# Side-chain changes in a minibinder against bacterial thioredoxin

The target, a bacterial thioredoxin: MKLSILIILLFITYTAFAQQKHKLTVDEKTGKPMLMGEVSRQAFQDSSFASWFNTQYKFYKPDVKIEEELAPKLKDKKIEIVMGTWCSDSRREVPRFLKVLDEANFPDSSLEIITINRKIKSIDGEVDSLGIERVPTIIVYENGKELGRIIETPIETLEKDLENIVKKPKK

The starting binder, 78 residues long: FEEEMLRGVAGMDDSVIAIVKEALAFLRWLRRTNLKAYRQFREDLRFLVTNLEKMDPEDRRQNAQTMKQRMDKVKAAQ

A model of the two together, with the target as the first chain:
Amino acid sequence: MKLSILIILLFITYTAFAQQKHKLTVDEKTGKPMLMGEVSRQAFQDSSFASWFNTQYKFYKPDVKIEEELAPKLKDKKIEIVMGTWCSDSRREVPRFLKVLDEANFPDSSLEIITINRKIKSIDGEVDSLGIERVPTIIVYENGKELGRIIETPIETLEKDLENIVKKPKK
Amino acid sequence: FEEEMLRGVAGMDDSVIAIVKEALAFLRWLRRTNLKAYRQFREDLRFLVTNLEKMDPEDRRQNAQTMKQRMDKVKAAQ
């Protein structure tokens, strides 16, 4: 009896703790599932997102020459993606951008993905200081300093815009 | 294969159906010119059509358009 209660209490705290970084909730405008919080790419394999995520990822073909030039320039960079699963621009560009990063061998440990609602809010204020007005917003950092960002859609291509950000001289 | 793909997009937007028809013509061309690319693209087209029915119409159009852009790049590289 007491052991069963302890196991139930541990399960409850474990499930609450495991959900602290993100949650699957509902977009009130459409009634469709929506993510909020910090996610890993595995969150997009939920049946609510996997079809559009995997199709965009599979079919986007980044420019090979640009990818080769990107790879060495990304080694010391950190990247933050702010997106909404309710936003069609995010559903198009974020899987494509992850393809760009993967083709350049960019490590997941240097990548953050933060999902927001339509009011540009996450769970714990993770984006409040970032000046986000449109999604997706992709922010590139070097040594804690922002180098640049891609907002909503690229000017040229995702890989070319990223290359332009990272090849800018520090000084 | 072609009949299966066309059945899979029946009732979708005309733009999506048109892209799938264009993809089928592109496959016929690839079979004559590059058999390895033909096999790969055939699997990719099946993947697309299978996933389109799980998407809302806006996502269908965006994903079909990505396939079209890919085909256009291959054609231009001739």

The site comprises the target's helical stretch from S51 to F59, the loop that follows it, helical residues between S88 and R96, and K32 on a strand. The binder faces it with helices 3 and 4 and their connecting loop. All structures and effects on binding described here are computed, not measured.

Each candidate is compared with the reference, the best design so far, which at first is the starting binder.

## Polar contacts along helix 4

The binder's E58 rests against the target's S88 and hydrogen-bonds to it. Would the E58D candidate lose grip on the target?

No, its predicted grip stays about the same, and the reference keeps E58. The shorter aspartate makes no steady target contact, which suggests that this link to S88 contributes little.

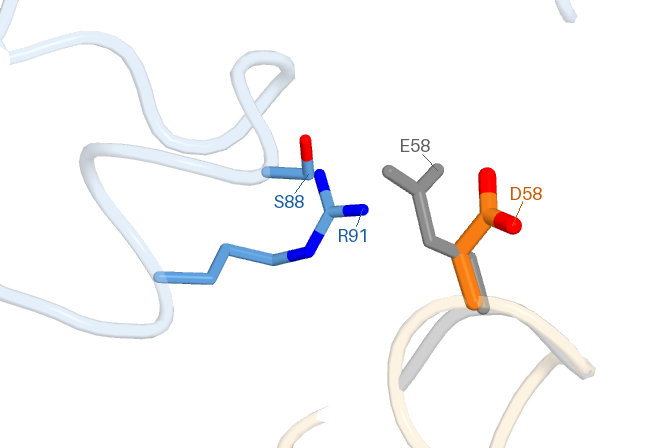
E58D beside target S88 and R91, with the old side chain in gray, the new one in orange and target residues in blue. Dashes in these pictures mark polar contacts in a single prediction; the discussion ignores those that don't recur across predictions.

The binder's T66 hydrogen-bonds to target Q56 and R96 and touches F59. Is T66W enhancing, neutral or detrimental for affinity?

Detrimental, by prediction. Tryptophan lies against target F59, Y60 and R96 and bonds to the F59 backbone, but gives up threonine's hydrogen bonds. Binder N63 switches its bond from the backbone of target Q56 to the side chain, and binder K73 loses its bond to the target's K61 backbone. The new packing probably cannot repay these losses.

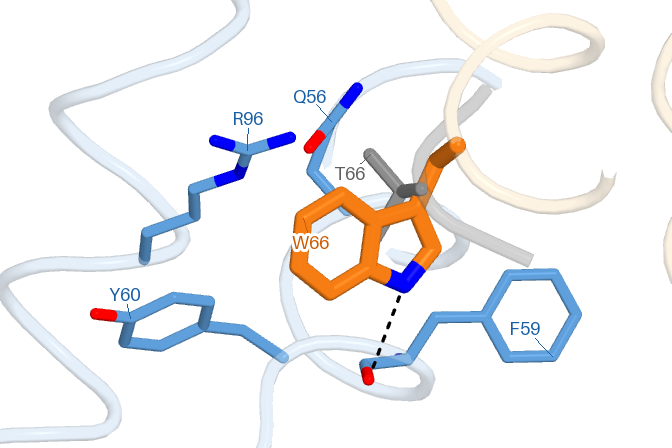
T66W with target Q56, F59, Y60 and R96.

If T66S were made instead, at the same spot beside target Q56, R96 and F59, would binding suffer?

No, it is expected to hold roughly steady, and T66 stays. Serine loses the F59 contact but still bonds to Q56 and R96, so the hydroxyl seems to matter more than the methyl group. Binder N63 makes the same switch as with tryptophan, apparently at little cost.

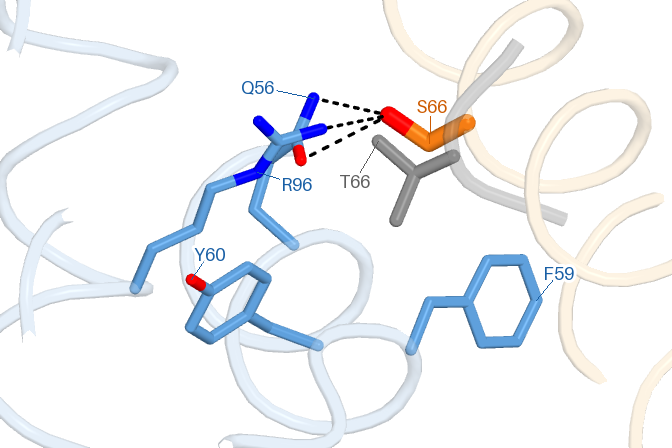
T66S with target Q56, F59, Y60 and R96.

## The salt bridges

On helix 3, the binder's D44 forms a salt bridge with target K58 and touches F59. Does D44N leave binding better or worse?

Far worse in the prediction, which finds no reliable placement for the binder. Asparagine is about the size of aspartate but neutral, so the lost charge is the likely cause.

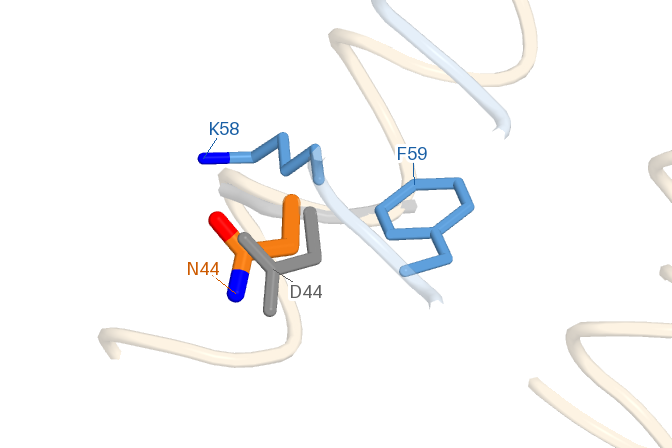
D44N laid onto the reference pose, with target K58 and F59.

On helix 4, the binder's D59 sits against target W52 and R91, pairing its charge with the arginine. Does D59Y make a better binder?

No, it is predicted to make a far worse one, too uncertainly positioned for new contacts to be read. Losing the salt bridge, crowding the site with a ring, or both could be responsible.

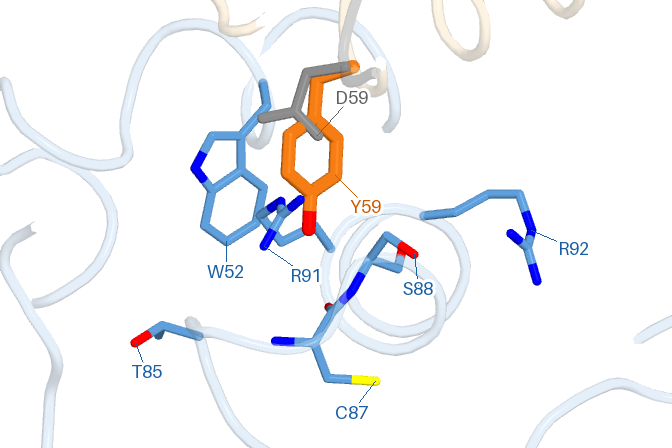
D59Y overlaid on the reference pose, with target residues including W52, S88, R91 and R92.

What consequence does D44Y have, replacing the binder's aspartate beside target K58 and F59 with an aromatic residue?

Computed binding becomes much weaker, and no convincing complex emerges. A small amide and a large ring both fare badly here, strengthening the inference that K58 needs a negatively charged partner.

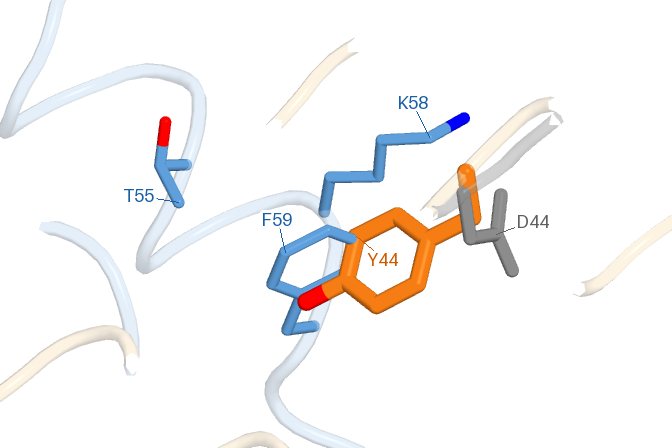
D44Y laid onto the reference pose, with target T55, K58 and F59.

## Along the target helix from S51 to F59

The binder's N63 nestles against target T55 and Q56 and hydrogen-bonds to the Q56 backbone. Would N63E loosen the binder's grip?

Yes, the modelled grip loosens sharply, leaving the binding geometry unresolved. Glutamate is longer, is charged and cannot donate a hydrogen bond as an amide can. Any of these differences might be to blame.

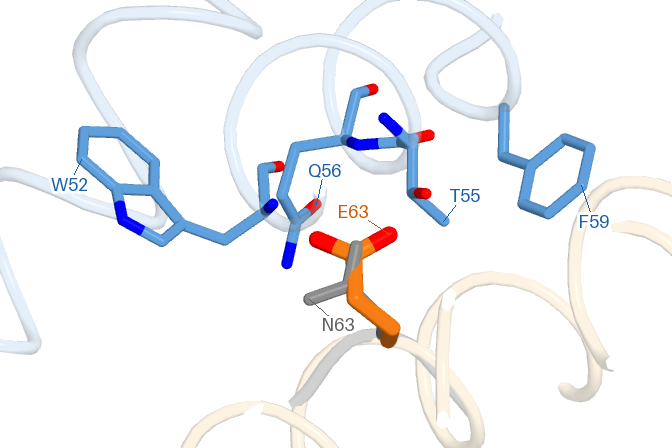
N63E superimposed on the reference pose, with target W52, T55, Q56 and F59.

The binder's M67 leans on the ring of target F59. How should the effect of M67Q on affinity be classified?

As strongly detrimental in the prediction, with no trustworthy arrangement of the chains. Glutamine has a similar reach to methionine but a polar tip, which is probably a poor neighbour for a nonpolar ring.

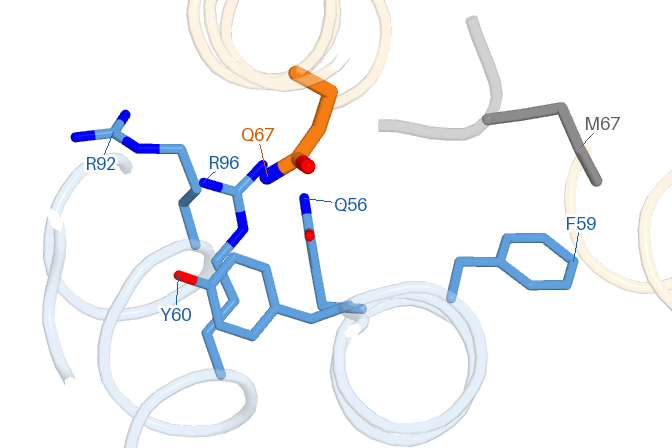
M67Q laid onto the reference pose, with target Q56, F59, Y60, R92 and R96.

The binder's N51, on helix 3, touches target S51. Would binding suffer with N51T?

No, predicted binding holds about level, so N51 remains. Threonine trades the S51 contact for a hydrogen bond to target T55, seemingly an even exchange.

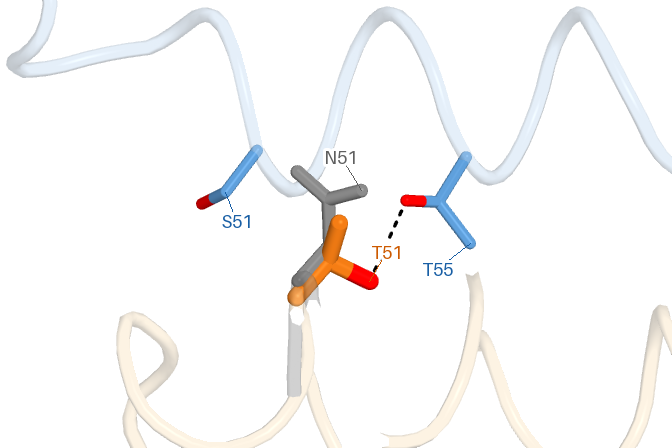
N51T with target S51 and T55.

## Where the helices meet

On helix 4, the binder's Q62 lies against target S88 and R92. Does Q62Y bind better or worse than the reference?

Neither; computed binding looks about equal, and the change is not kept. Tyrosine preserves those contacts, hydrogen-bonds to R92 and uses its backbone to bond to target Q56. The contacts do not explain why this brings no gain.

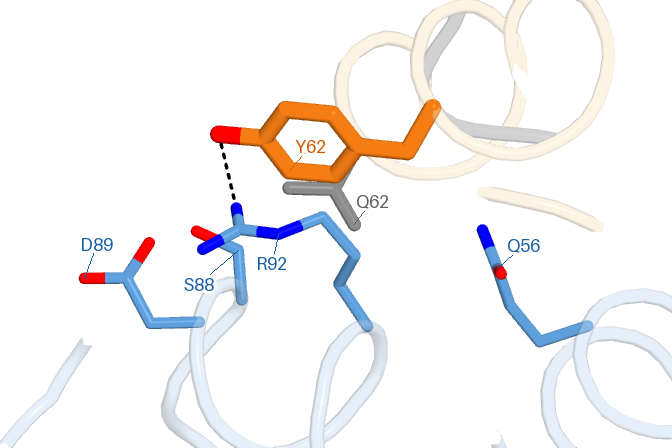
Q62Y with target Q56, S88, D89 and R92.

N63Q lengthens the binder's amide side chain that touches target T55 and bonds to the Q56 backbone. Does it make a better binder?

No, a much worse one by prediction, with no dependable fit to the target. Glutamine is neutral, so charge cannot explain both N63E and N63Q. Their shared extra methylene suggests that this spot is sensitive to length.

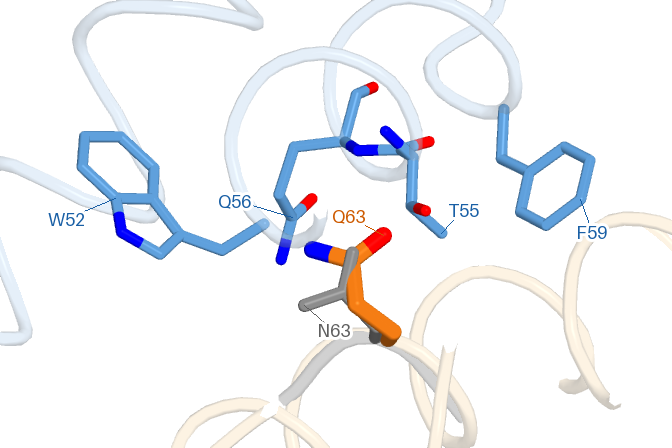
N63Q overlaid on the reference pose, with target W52, T55, Q56 and F59.

What happens to binding with M67F, which replaces the binder's methionine against target F59?

Predicted binding becomes stronger, and this candidate becomes the reference. F67 has the same partner, F59, but a rigid ring may fit it better than a flexible chain does. Together with M67Q, this points to a preference for a hydrophobic residue.

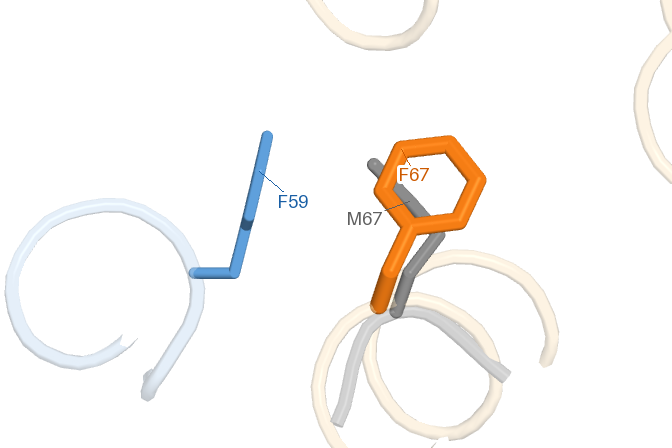
M67F with target F59.

On helix 3, the binder's F47 lies across target N54, T55, K58 and F59. Would adding F47Q to the new reference cost it grip?

Yes, its expected grip loosens greatly, and its position on the target becomes uncertain. A narrow, polar side chain probably cannot replace the broad surface that phenylalanine lays along the target helix.

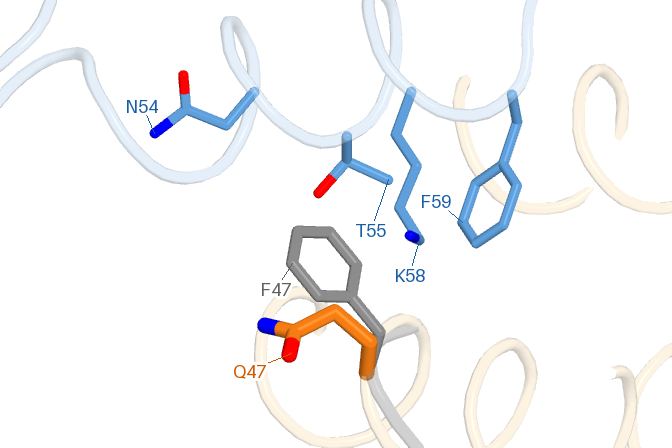
F47Q laid onto the reference pose, with target N54, T55, K58 and F59.

## The face of helix 4

In this reference, binder Q62 touches target S88 and R92, hydrogen-bonding to R92 and the S88 backbone, while its own backbone bonds to target Q56. If Q62D were made, would binding suffer?

No, modelled binding stays much the same, and Q62 is retained. Aspartate loses S88, keeps the backbone bond to Q56 and forms a salt bridge with R92. With tyrosine also accepted, the position appears tolerant of both size and charge.

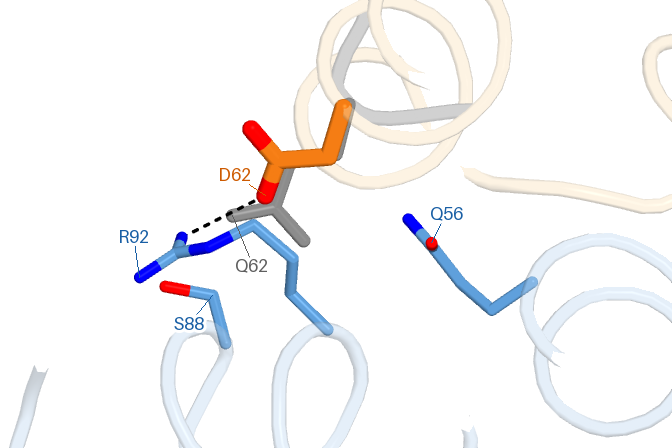
Q62D with target Q56, S88 and R92.

The binder's T66 now touches target Q56, F59 and Y60, still hydrogen-bonding to Q56 and R96. Does T66Q leave binding better or worse?

Far worse, the prediction says. Glutamine merely touches Q56, without threonine's hydrogen bonds. Binder L48 also parts from target F59, and binder Q62 and N63 lose their bonds to Q56. As with tryptophan, a larger residue seems unable to do the job of a short hydroxyl side chain.

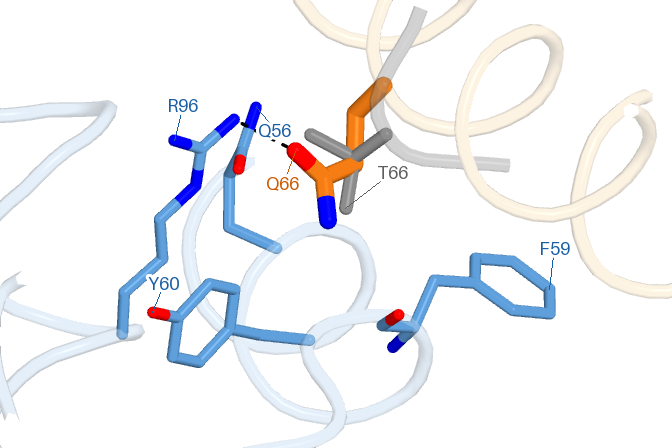
T66Q with target Q56, F59, Y60 and R96.

Farther along helix 4, the binder's R70 only grazes target F59 and K61. Does R70Y make a better binder?

Yes, it is predicted to, and the change is carried forward. Y70 settles against both F59 and K61. The ring probably extends the packing around F59, and removing a positive charge near the lysine may also help.

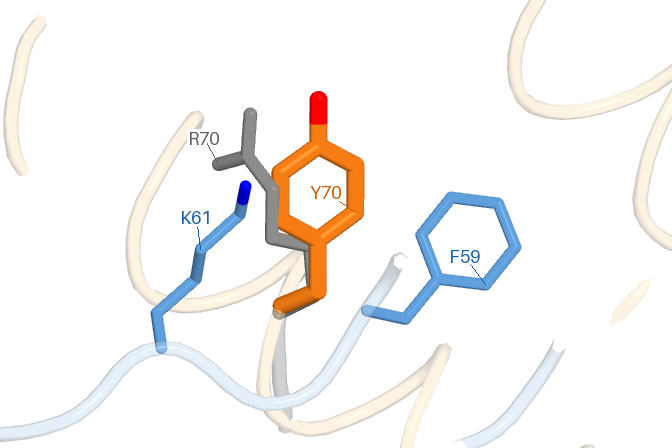
R70Y with target F59 and K61.

## The whole interface

The best design combines M67F and R70Y and is predicted to bind far better than the starting binder, in a confidently modelled complex.

Its sequence: FEEEMLRGVAGMDDSVIAIVKEALAFLRWLRRTNLKAYRQFREDLRFLVTNLEKMDPEDRRQNAQTFKQYMDKVKAAQ

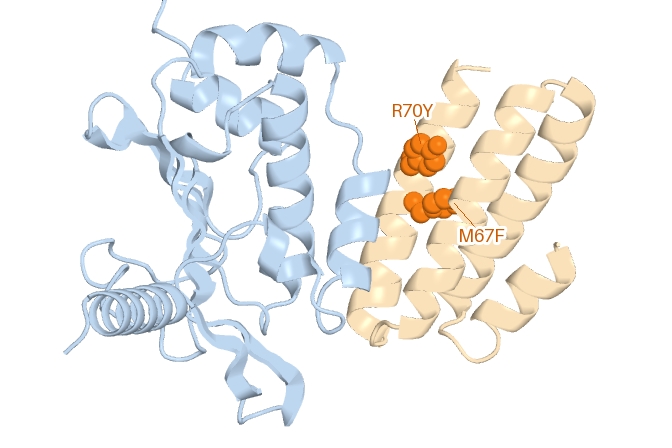
The final complex, with the target in pale blue, the binder in pale orange and the changed side chains, F67 and Y70, as orange spheres.

The predictions favor a binder that surrounds target F59 with aromatic side chains: F47 from helix 3, and F67 and Y70 from helix 4. They also favor aspartates at binder positions 44 and 59, opposite target K58 and R91. Near target Q56, short polar residues do best: asparagine at binder position 63, and threonine or serine at 66, where the hydroxyl also reaches target R96.

Binder positions 51, 58 and 62 tolerate the changes tried, without clear gain. The predictions argue against removing the negative charge at 44 or 59, placing polar glutamine at 47 or 67, and lengthening the side chain at 63 or 66.